Client: The target is an actinomycete protein containing a bifunctional DNA primase/polymerase N-terminal domain.

Target sequence: MTNGLECALACVERGWPVVPGALWHNDNYMDPVFGREWESLELCPADMAVTDEDLVRLWWPVLPSRLMRSTLVVTVADLVAVALELDRAEHLVTLKAFTADPTPVVVVPAFERPAVFLLSSSRGLSREEIFPIGATVPLPPSVVEGREVSWLSPMADCEELMTGEQLSLLMM

Starting minibinder: MKELEEFYKKLNEFFKDMSPEELKELIKKLKKMLIKVKKKVDNNDDDDDYDTFFFLLMRFYMVALKKLRNQ

The two are predicted to dock like this:
């Protein structure tokens, strides 16, 4: 079973900045300090994101306890996120051109556009589908609004990130 | 969200006038405390007091590191 620490370590290995996210417990997020109904997945500002393995190992707990943190990846200039409708994304990930050189895709059921593609650039894509720089994307095994986040295209199967131009061509 | 923003504002104010030398010493102390508390957190599933203390220290530590980096 993959946990938040394993996810965060996989991210920083690729140079992806991460912050811990709040756990979902009994219909609410929980903050370890404030301890009450918490309305946000985010426990800290995105500008505190880390790419340092030693910091990840310090900040994320190693046991599946109430301190287990989810992992949020933070968008930067060369790690962008684009949200698409689920049906559209499910089609795209079956294409031979996609499977030959895939890019990570997470499904966040709580989002209006649940399928989030991680890309190396947003060039060629509609601005309405693109997350702003410094946005957070929850990764499995995160739980958002009581619903589990899952991989449609696992990061473990992806050597490099697709560009927005490459994704745009697939969508033609 | 408002509570988190207010918390980080107060935390940044705490570090506002610290010199780089003071920050380095504080970061050193915070790291030592974090390592000790982390061991207890990682070995004790049900102790809420250590969980709260650890995360509070970690937030202090990360803000201090960020401030030092920006100097």
């Amino acid at each position: 079973m993959t946990n938040g620490l394993e996810c965060a370590l996989a991210c920083v290995e690729r140079g992806w900045p991460v912050v811990p996210g709040a756990l979902w417990h009994n219909d609410n997020y929980m903050d370890p300090v404030f301890g009450r109904e918490w309305e946000s997945l985010e426990l800290c500002p995105a500008d505190m994101a880390v790419t340092d393995e030693d910091l990840v190992r310090l900040w994320w707990p190693v046991l599946p306890s109430r301190l287990m943190r989810s992992t949020l990846v933070v968008t930067v200039a060369d790690l962008v996120a684009v949200a698409l409708e689920l049906d559209r994304a499910e089609h795209l990930v079956t294409l031979k051109a996609f499977t030959a050189d895939p890019t990570p895709v997470v499904v966040v059921p709580a989002f209006e556009r649940p399928a989030v593609f991680l890309l190396s650039s947003s060039r060629g894509l509609s601005r309405e589908e693109i997350f702003p720089i410094g946005a957070t994307v929850p990764l499995p095994p995160s739980v958002v609004e009581g619903r589990e986040v899952s991989w449609l295209s696992p990061m473990a199967d992806c050597e490099e990130l697709m560009t927005g131009e490459q994704l745009s061509l697939l969508m033609m | 969200m408002k509570e988190l923003e207010e918390f980080y504002k107060k935390l940044n104010e705490f570090f506002k006038d610290m010199s780089p030398e003071e920050l380095k010493e504080l970061i050193k102390k915070l790291k030592k405390m974090l390592i000790k508390v982390k061991k207890k957190v990682d070995n004790n599933d049900d102790d809420d007091d250590y969980d709260t203390f650890f995360f509070l220290l970690m937030r202090f530590y990360m803000v201090a590191l960020k401030k030092l980096r920006n100097q």

Consultant: All the structures and binding effects we discuss are computed predictions, not laboratory measurements.

Client: Hypothetically, would tyrosine 8 to phenylalanine, with tyrosine 61 to lysine, make this binder worse or better?

Consultant: Far worse, by prediction. In the binder's first helix, Tyr8 hydrogen-bonds to the backbone of target Leu43 and rests against Cys44, Pro45 and Met48. Tyr61, in the third helix, only grazes the target. The pair removes a hydroxyl and an aromatic ring, but the variant has no reliable pose, and neither replacement can be singled out.

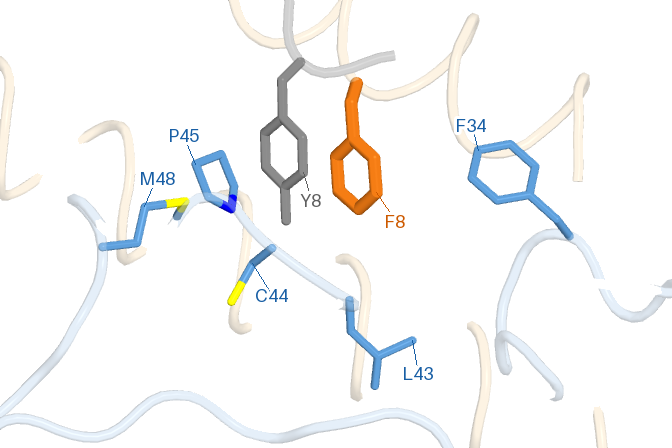
Tyrosine 8 to phenylalanine, overlaid on the earlier pose near target Leu43, Cys44, Pro45 and Met48, with the old side chain gray, the new orange and target residues blue. These views use one predicted model apiece and draw its polar contacts as dashes; a bond that most other predictions lack is treated as absent in the text.

Client: Would the methionine 58 to phenylalanine variant outcompete the running best, still our starting design?

Consultant: No, it is predicted to lose. Binder Met58, in the third helix, lies against target Leu58 and Trp59. With phenylalanine the placement becomes uncertain, perhaps because a rigid ring cannot fit where a flexible chain does.

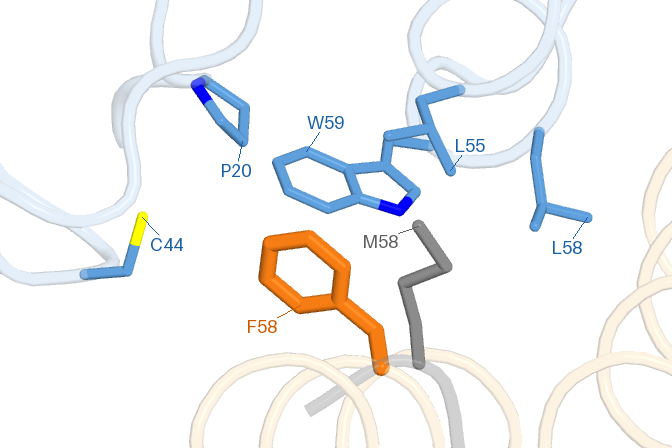
Methionine 58 to phenylalanine, near target Leu55, Leu58 and Trp59.

Client: Any binding benefit from leucine 56 to tyrosine?

Consultant: None, it's a large predicted liability. Binder Leu56 only brushes target Val33, yet tyrosine leaves no dependable pose. That light contact doesn't explain the loss, though crowding is possible.

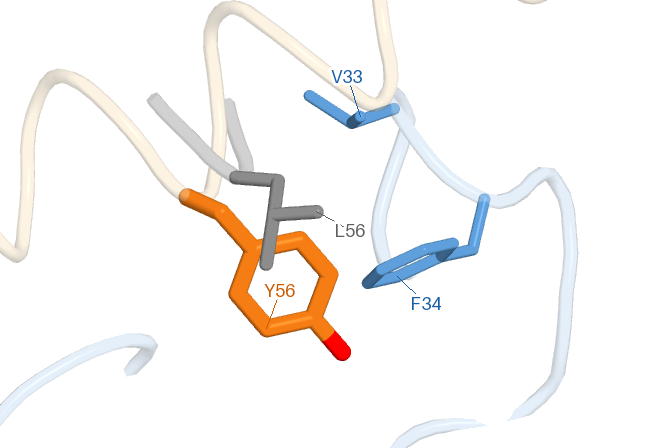
Leucine 56 to tyrosine, beside target Val33 and Phe34.

Client: Is asparagine 12 to arginine expected to enhance or reduce affinity?

Consultant: It's expected to enhance it greatly. Asn12, in the binder's first helix, has no lasting contact, whereas the long, positive arginine forms a salt bridge with target Asp47. Binder Lys66 also gains contacts with target Met48 and the Ala49 backbone, although some contacts elsewhere lapse. This becomes the running best.

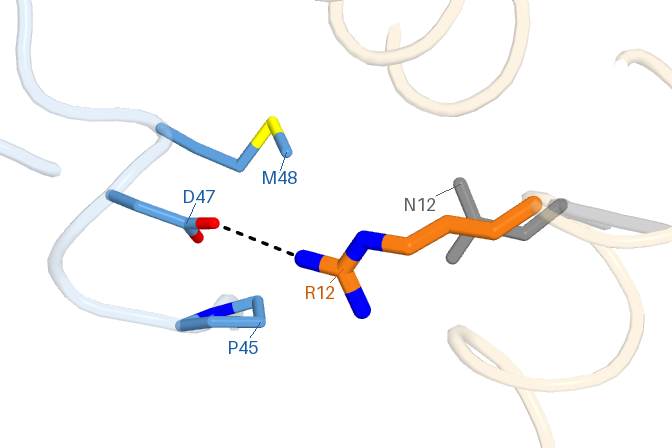
Asparagine 12 to arginine, near target Pro45, Asp47 and Met48.

Client: Would lysine 38 to serine make binding worse or better?

Consultant: Much worse, in the model. From the binder's second helix, Lys38 hydrogen-bonds to the backbone of target Arg57, Leu58 and Trp60. Lysine's positive tip suits backbone carbonyls where a helix ends, as one does here. Serine holds none of these bonds, presumably being too short.

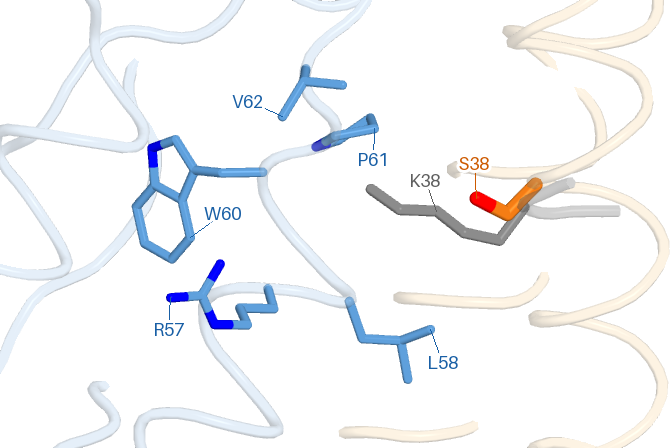
Lysine 38 to serine, near target Arg57, Leu58 and Trp60.

Client: Would phenylalanine 7 to valine, with arginine 59 to tyrosine, outcompete the running best?

Consultant: No, it is predicted to lose heavily. Binder residue 7 still meets target Phe34. Binder Arg59, however, gives up a salt bridge to target Asp31 and a hydrogen bond to the Leu43 backbone, and tyrosine leans on Cys44, Pro45 and Met48 instead. Losing those polar links is a plausible cause, but the smaller valine may contribute.

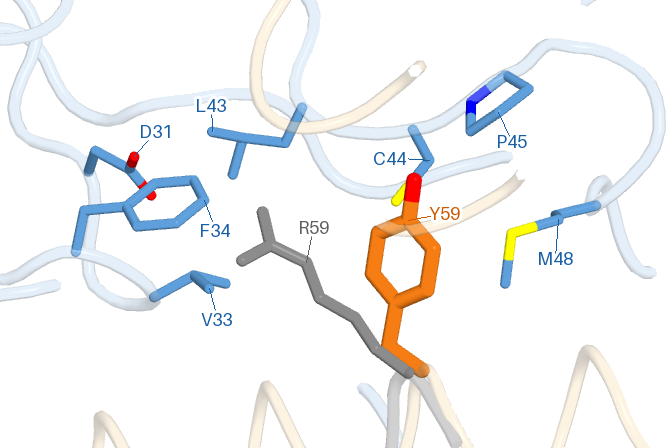
Arginine 59 to tyrosine, near target Asp31, Leu43, Cys44, Pro45 and Met48.

Client: Does phenylalanine 55 to valine bring any benefit?

Consultant: No predicted benefit, and no harm. In the binder's third helix, valine keeps the ring's contacts with target Pro32, Val33 and Trp59 while losing Leu43 and Arg69. A smaller hydrophobic group seems sufficient, but the running best keeps phenylalanine.

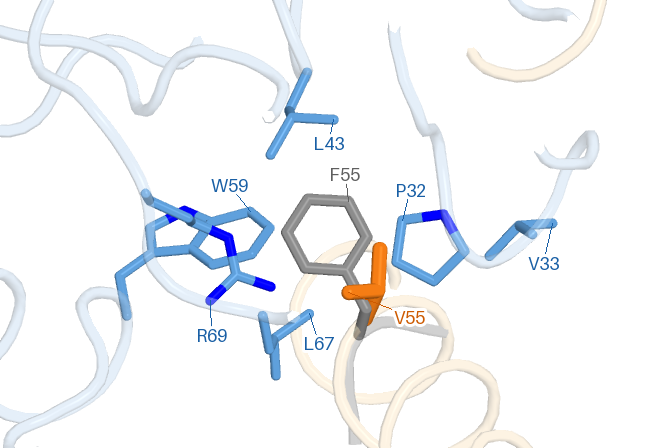
Phenylalanine 55 to valine, near target Pro32, Val33, Leu43 and Trp59.

Client: Should glutamate 3 to glycine raise or lower affinity?

Consultant: It's expected to lower it. Binder Glu3 lies against target Trp38, which glycine hardly reaches. Glutamate's carbon chain probably covers part of that ring, and glycine may also loosen the first helix.

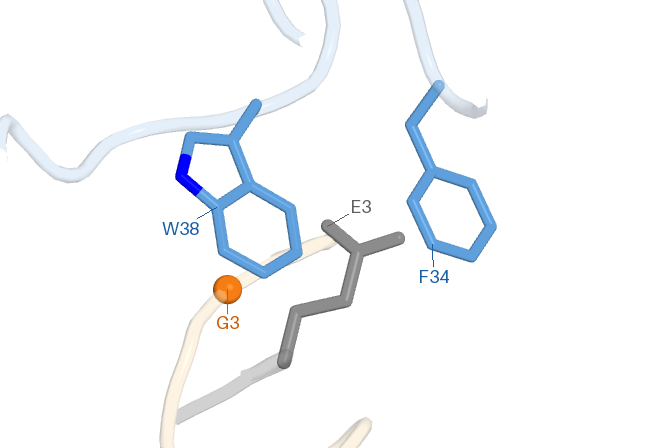
Glutamate 3 to glycine, near target Phe34 and Trp38.

Client: Hypothetically, is the binder worse or better with tyrosine 8 to valine?

Consultant: Far worse, the prediction says. In the running best, Tyr8 sits against target Cys44 and Pro45, and with valine no convincing pose emerges. Rings stack well on proline, and a short, branched side chain probably cannot supply that surface.

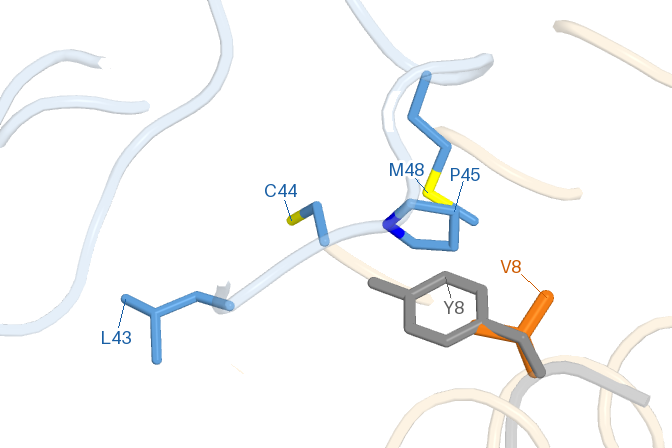
Tyrosine 8 to valine, near target Cys44, Pro45 and Met48.

Client: Would leucine 34 to alanine, with arginine 69 to lysine, beat the running best?

Consultant: Yes, it is predicted to, and both replacements carry forward. Each actually loosens a contact: binder residue 34 now just skims target Leu58, and residue 69 loses its faint touch on Leu55. Elsewhere, binder Tyr8 regains target Met48, Asp48 pairs again with target Arg66, and Tyr61 settles on target Leu55. The helices may seat better, but neither replacement can take the credit alone.

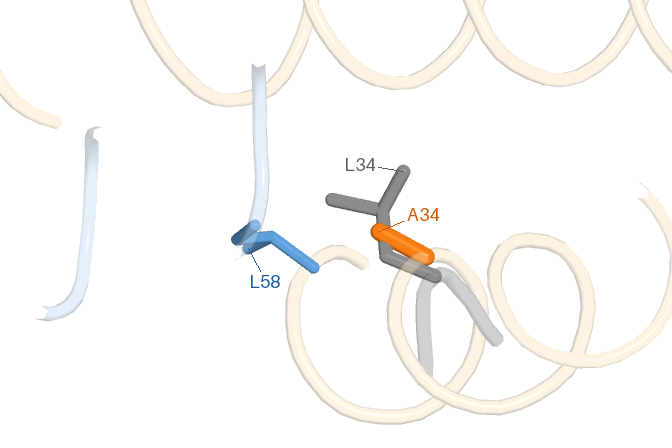
Leucine 34 to alanine, beside target Leu58.

Client: Any benefit from arginine 12 to glutamine?

Consultant: None, it's a predicted liability. The salt bridge to target Asp47 disappears, and glutamine finds no stable partner. With both neutral amides falling short of arginine, its charge and reach look important.

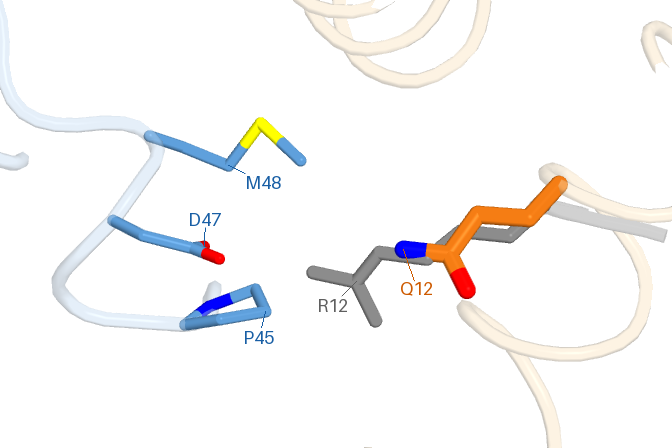
Arginine 12 to glutamine, near target Pro45, Asp47 and Met48.

Client: Is aspartate 48 to glutamate, with lysine 66 to arginine, likely to enhance or reduce affinity?

Consultant: The expectation is a reduction. Binder residue 48 switches its salt bridge from target Arg66 to Arg36. Binder residue 66 stays against target Met48, but its backbone hydrogen bond moves from Ala49 to Asp47. The charges are unchanged, so geometry may matter, though either replacement could be responsible.

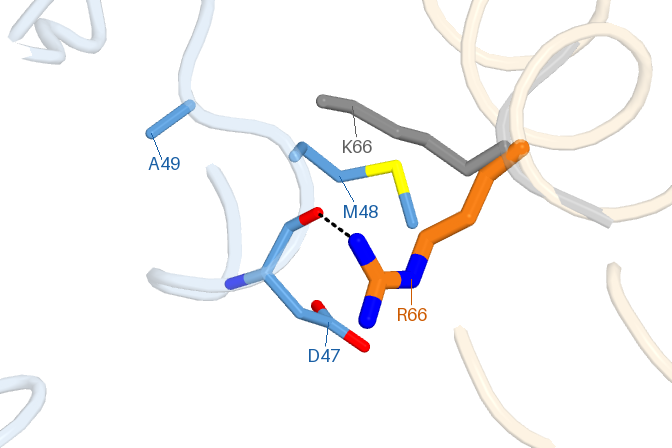
Lysine 66 to arginine, near target Asp47, Met48 and Ala49.

Client: Would phenylalanine 55 to leucine, with methionine 62 to histidine, make it worse or better?

Consultant: Worse, as modelled. Leucine touches target Pro32, Val33 and Trp59, as the tolerated valine did. Binder Met62 nestles among target Met48, Val50 and Trp59, while histidine loses Val50 and hydrogen-bonds to Trp59 and the Met48 backbone. I suspect the polar ring in that greasy patch, but it isn't tested alone.

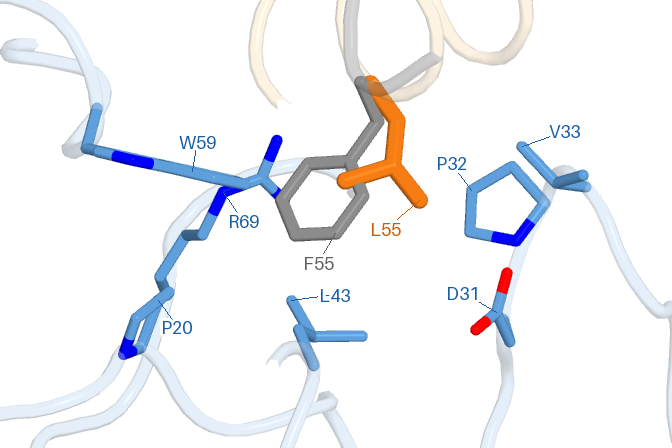
Phenylalanine 55 to leucine, near target Pro20, Pro32, Val33, Leu43 and Trp59.

Client: Could phenylalanine 7 to leucine, with arginine 59 to aspartate, outcompete the running best?

Consultant: No, it is predicted to lose badly, with no trustworthy pose. Aspartate would put a negative charge where binder Arg59 pairs with target Asp31, inviting repulsion. The binder also loses its ring against target Phe34, so the two effects again can't be separated.

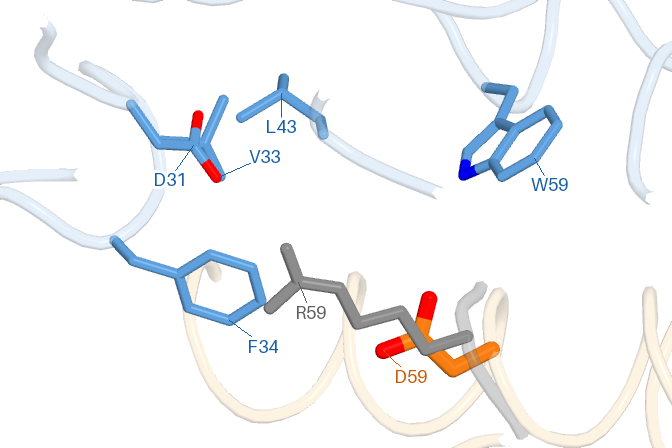
Arginine 59 to aspartate, near target Asp31 and Leu43.

Client: Is there any benefit in methionine 58 to leucine?

Consultant: None, the predicted penalty is large. Leucine still touches target Leu58 and Trp59, so those contacts don't explain it, although binder Asp48 loses its salt bridge to target Arg66. Since phenylalanine also does worse, this spot may need methionine's slim, unbranched shape.

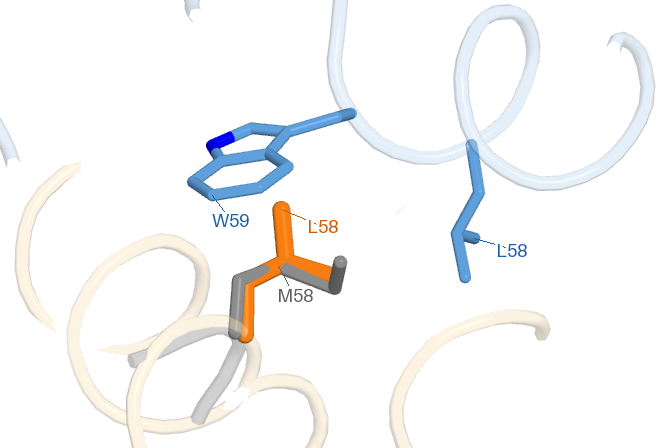
Methionine 58 to leucine, beside target Leu58 and Trp59.

Client: Is glutamate 3 to aspartate expected to enhance or reduce affinity?

Consultant: To reduce it, by prediction. Aspartate keeps the charge but, like glycine, scarcely meets target Trp38. That suggests length matters here and charge alone is not enough.

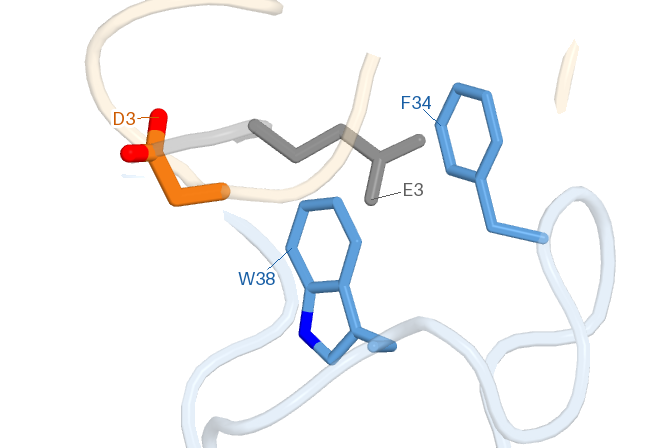
Glutamate 3 to aspartate, near target Phe34 and Trp38.

Client: Which design is best overall?

Consultant: The one carrying asparagine 12 to arginine, leucine 34 to alanine and arginine 69 to lysine. It has a confidently modelled interface and is predicted to bind far better than the start.

Its sequence: MKELEEFYKKLREFFKDMSPEELKELIKKLKKMAIKVKKKVDNNDDDDDYDTFFFLLMRFYMVALKKLKNQ

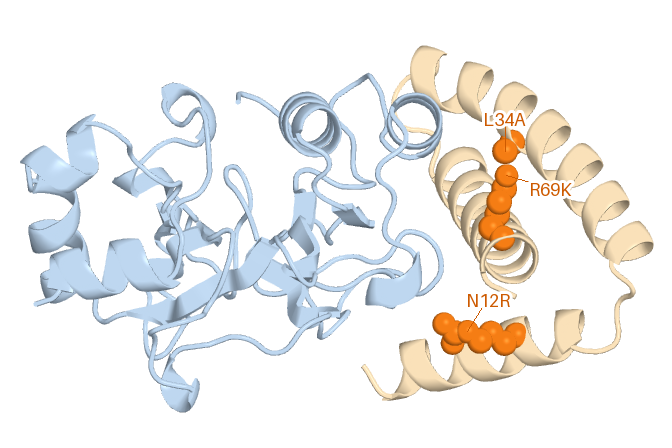
The final complex, with the target pale blue, the binder pale orange and side chains that differ from the start as orange spheres.

Client: So what does this target want from a binder?

Consultant: The predictions favor long, positive side chains around a hydrophobic center. Binder Arg12 pairs with target Asp47, and Lys38 reaches the backbone around target Leu58. Binder Arg59 pairs with target Asp31, though it is only ever replaced alongside Phe7.

For packing, they favor methionine at binder position 58 against target Leu58 and Trp59, tyrosine at 8 against target Pro45, and glutamate's length at 3 against target Trp38. With less certainty, they support keeping binder Phe7, Asp48, Met62 and Lys66. Position 55 accepts phenylalanine or valine, and 34 can be small, at least alongside Lys69.

They argue against shortening binder residues 3, 8 or 38, neutral amides at 12, tyrosine at 56, and branching or a ring at 58. Even replacements that preserve charge or hydrophobicity can weaken predicted binding, so reach and shape need matching too.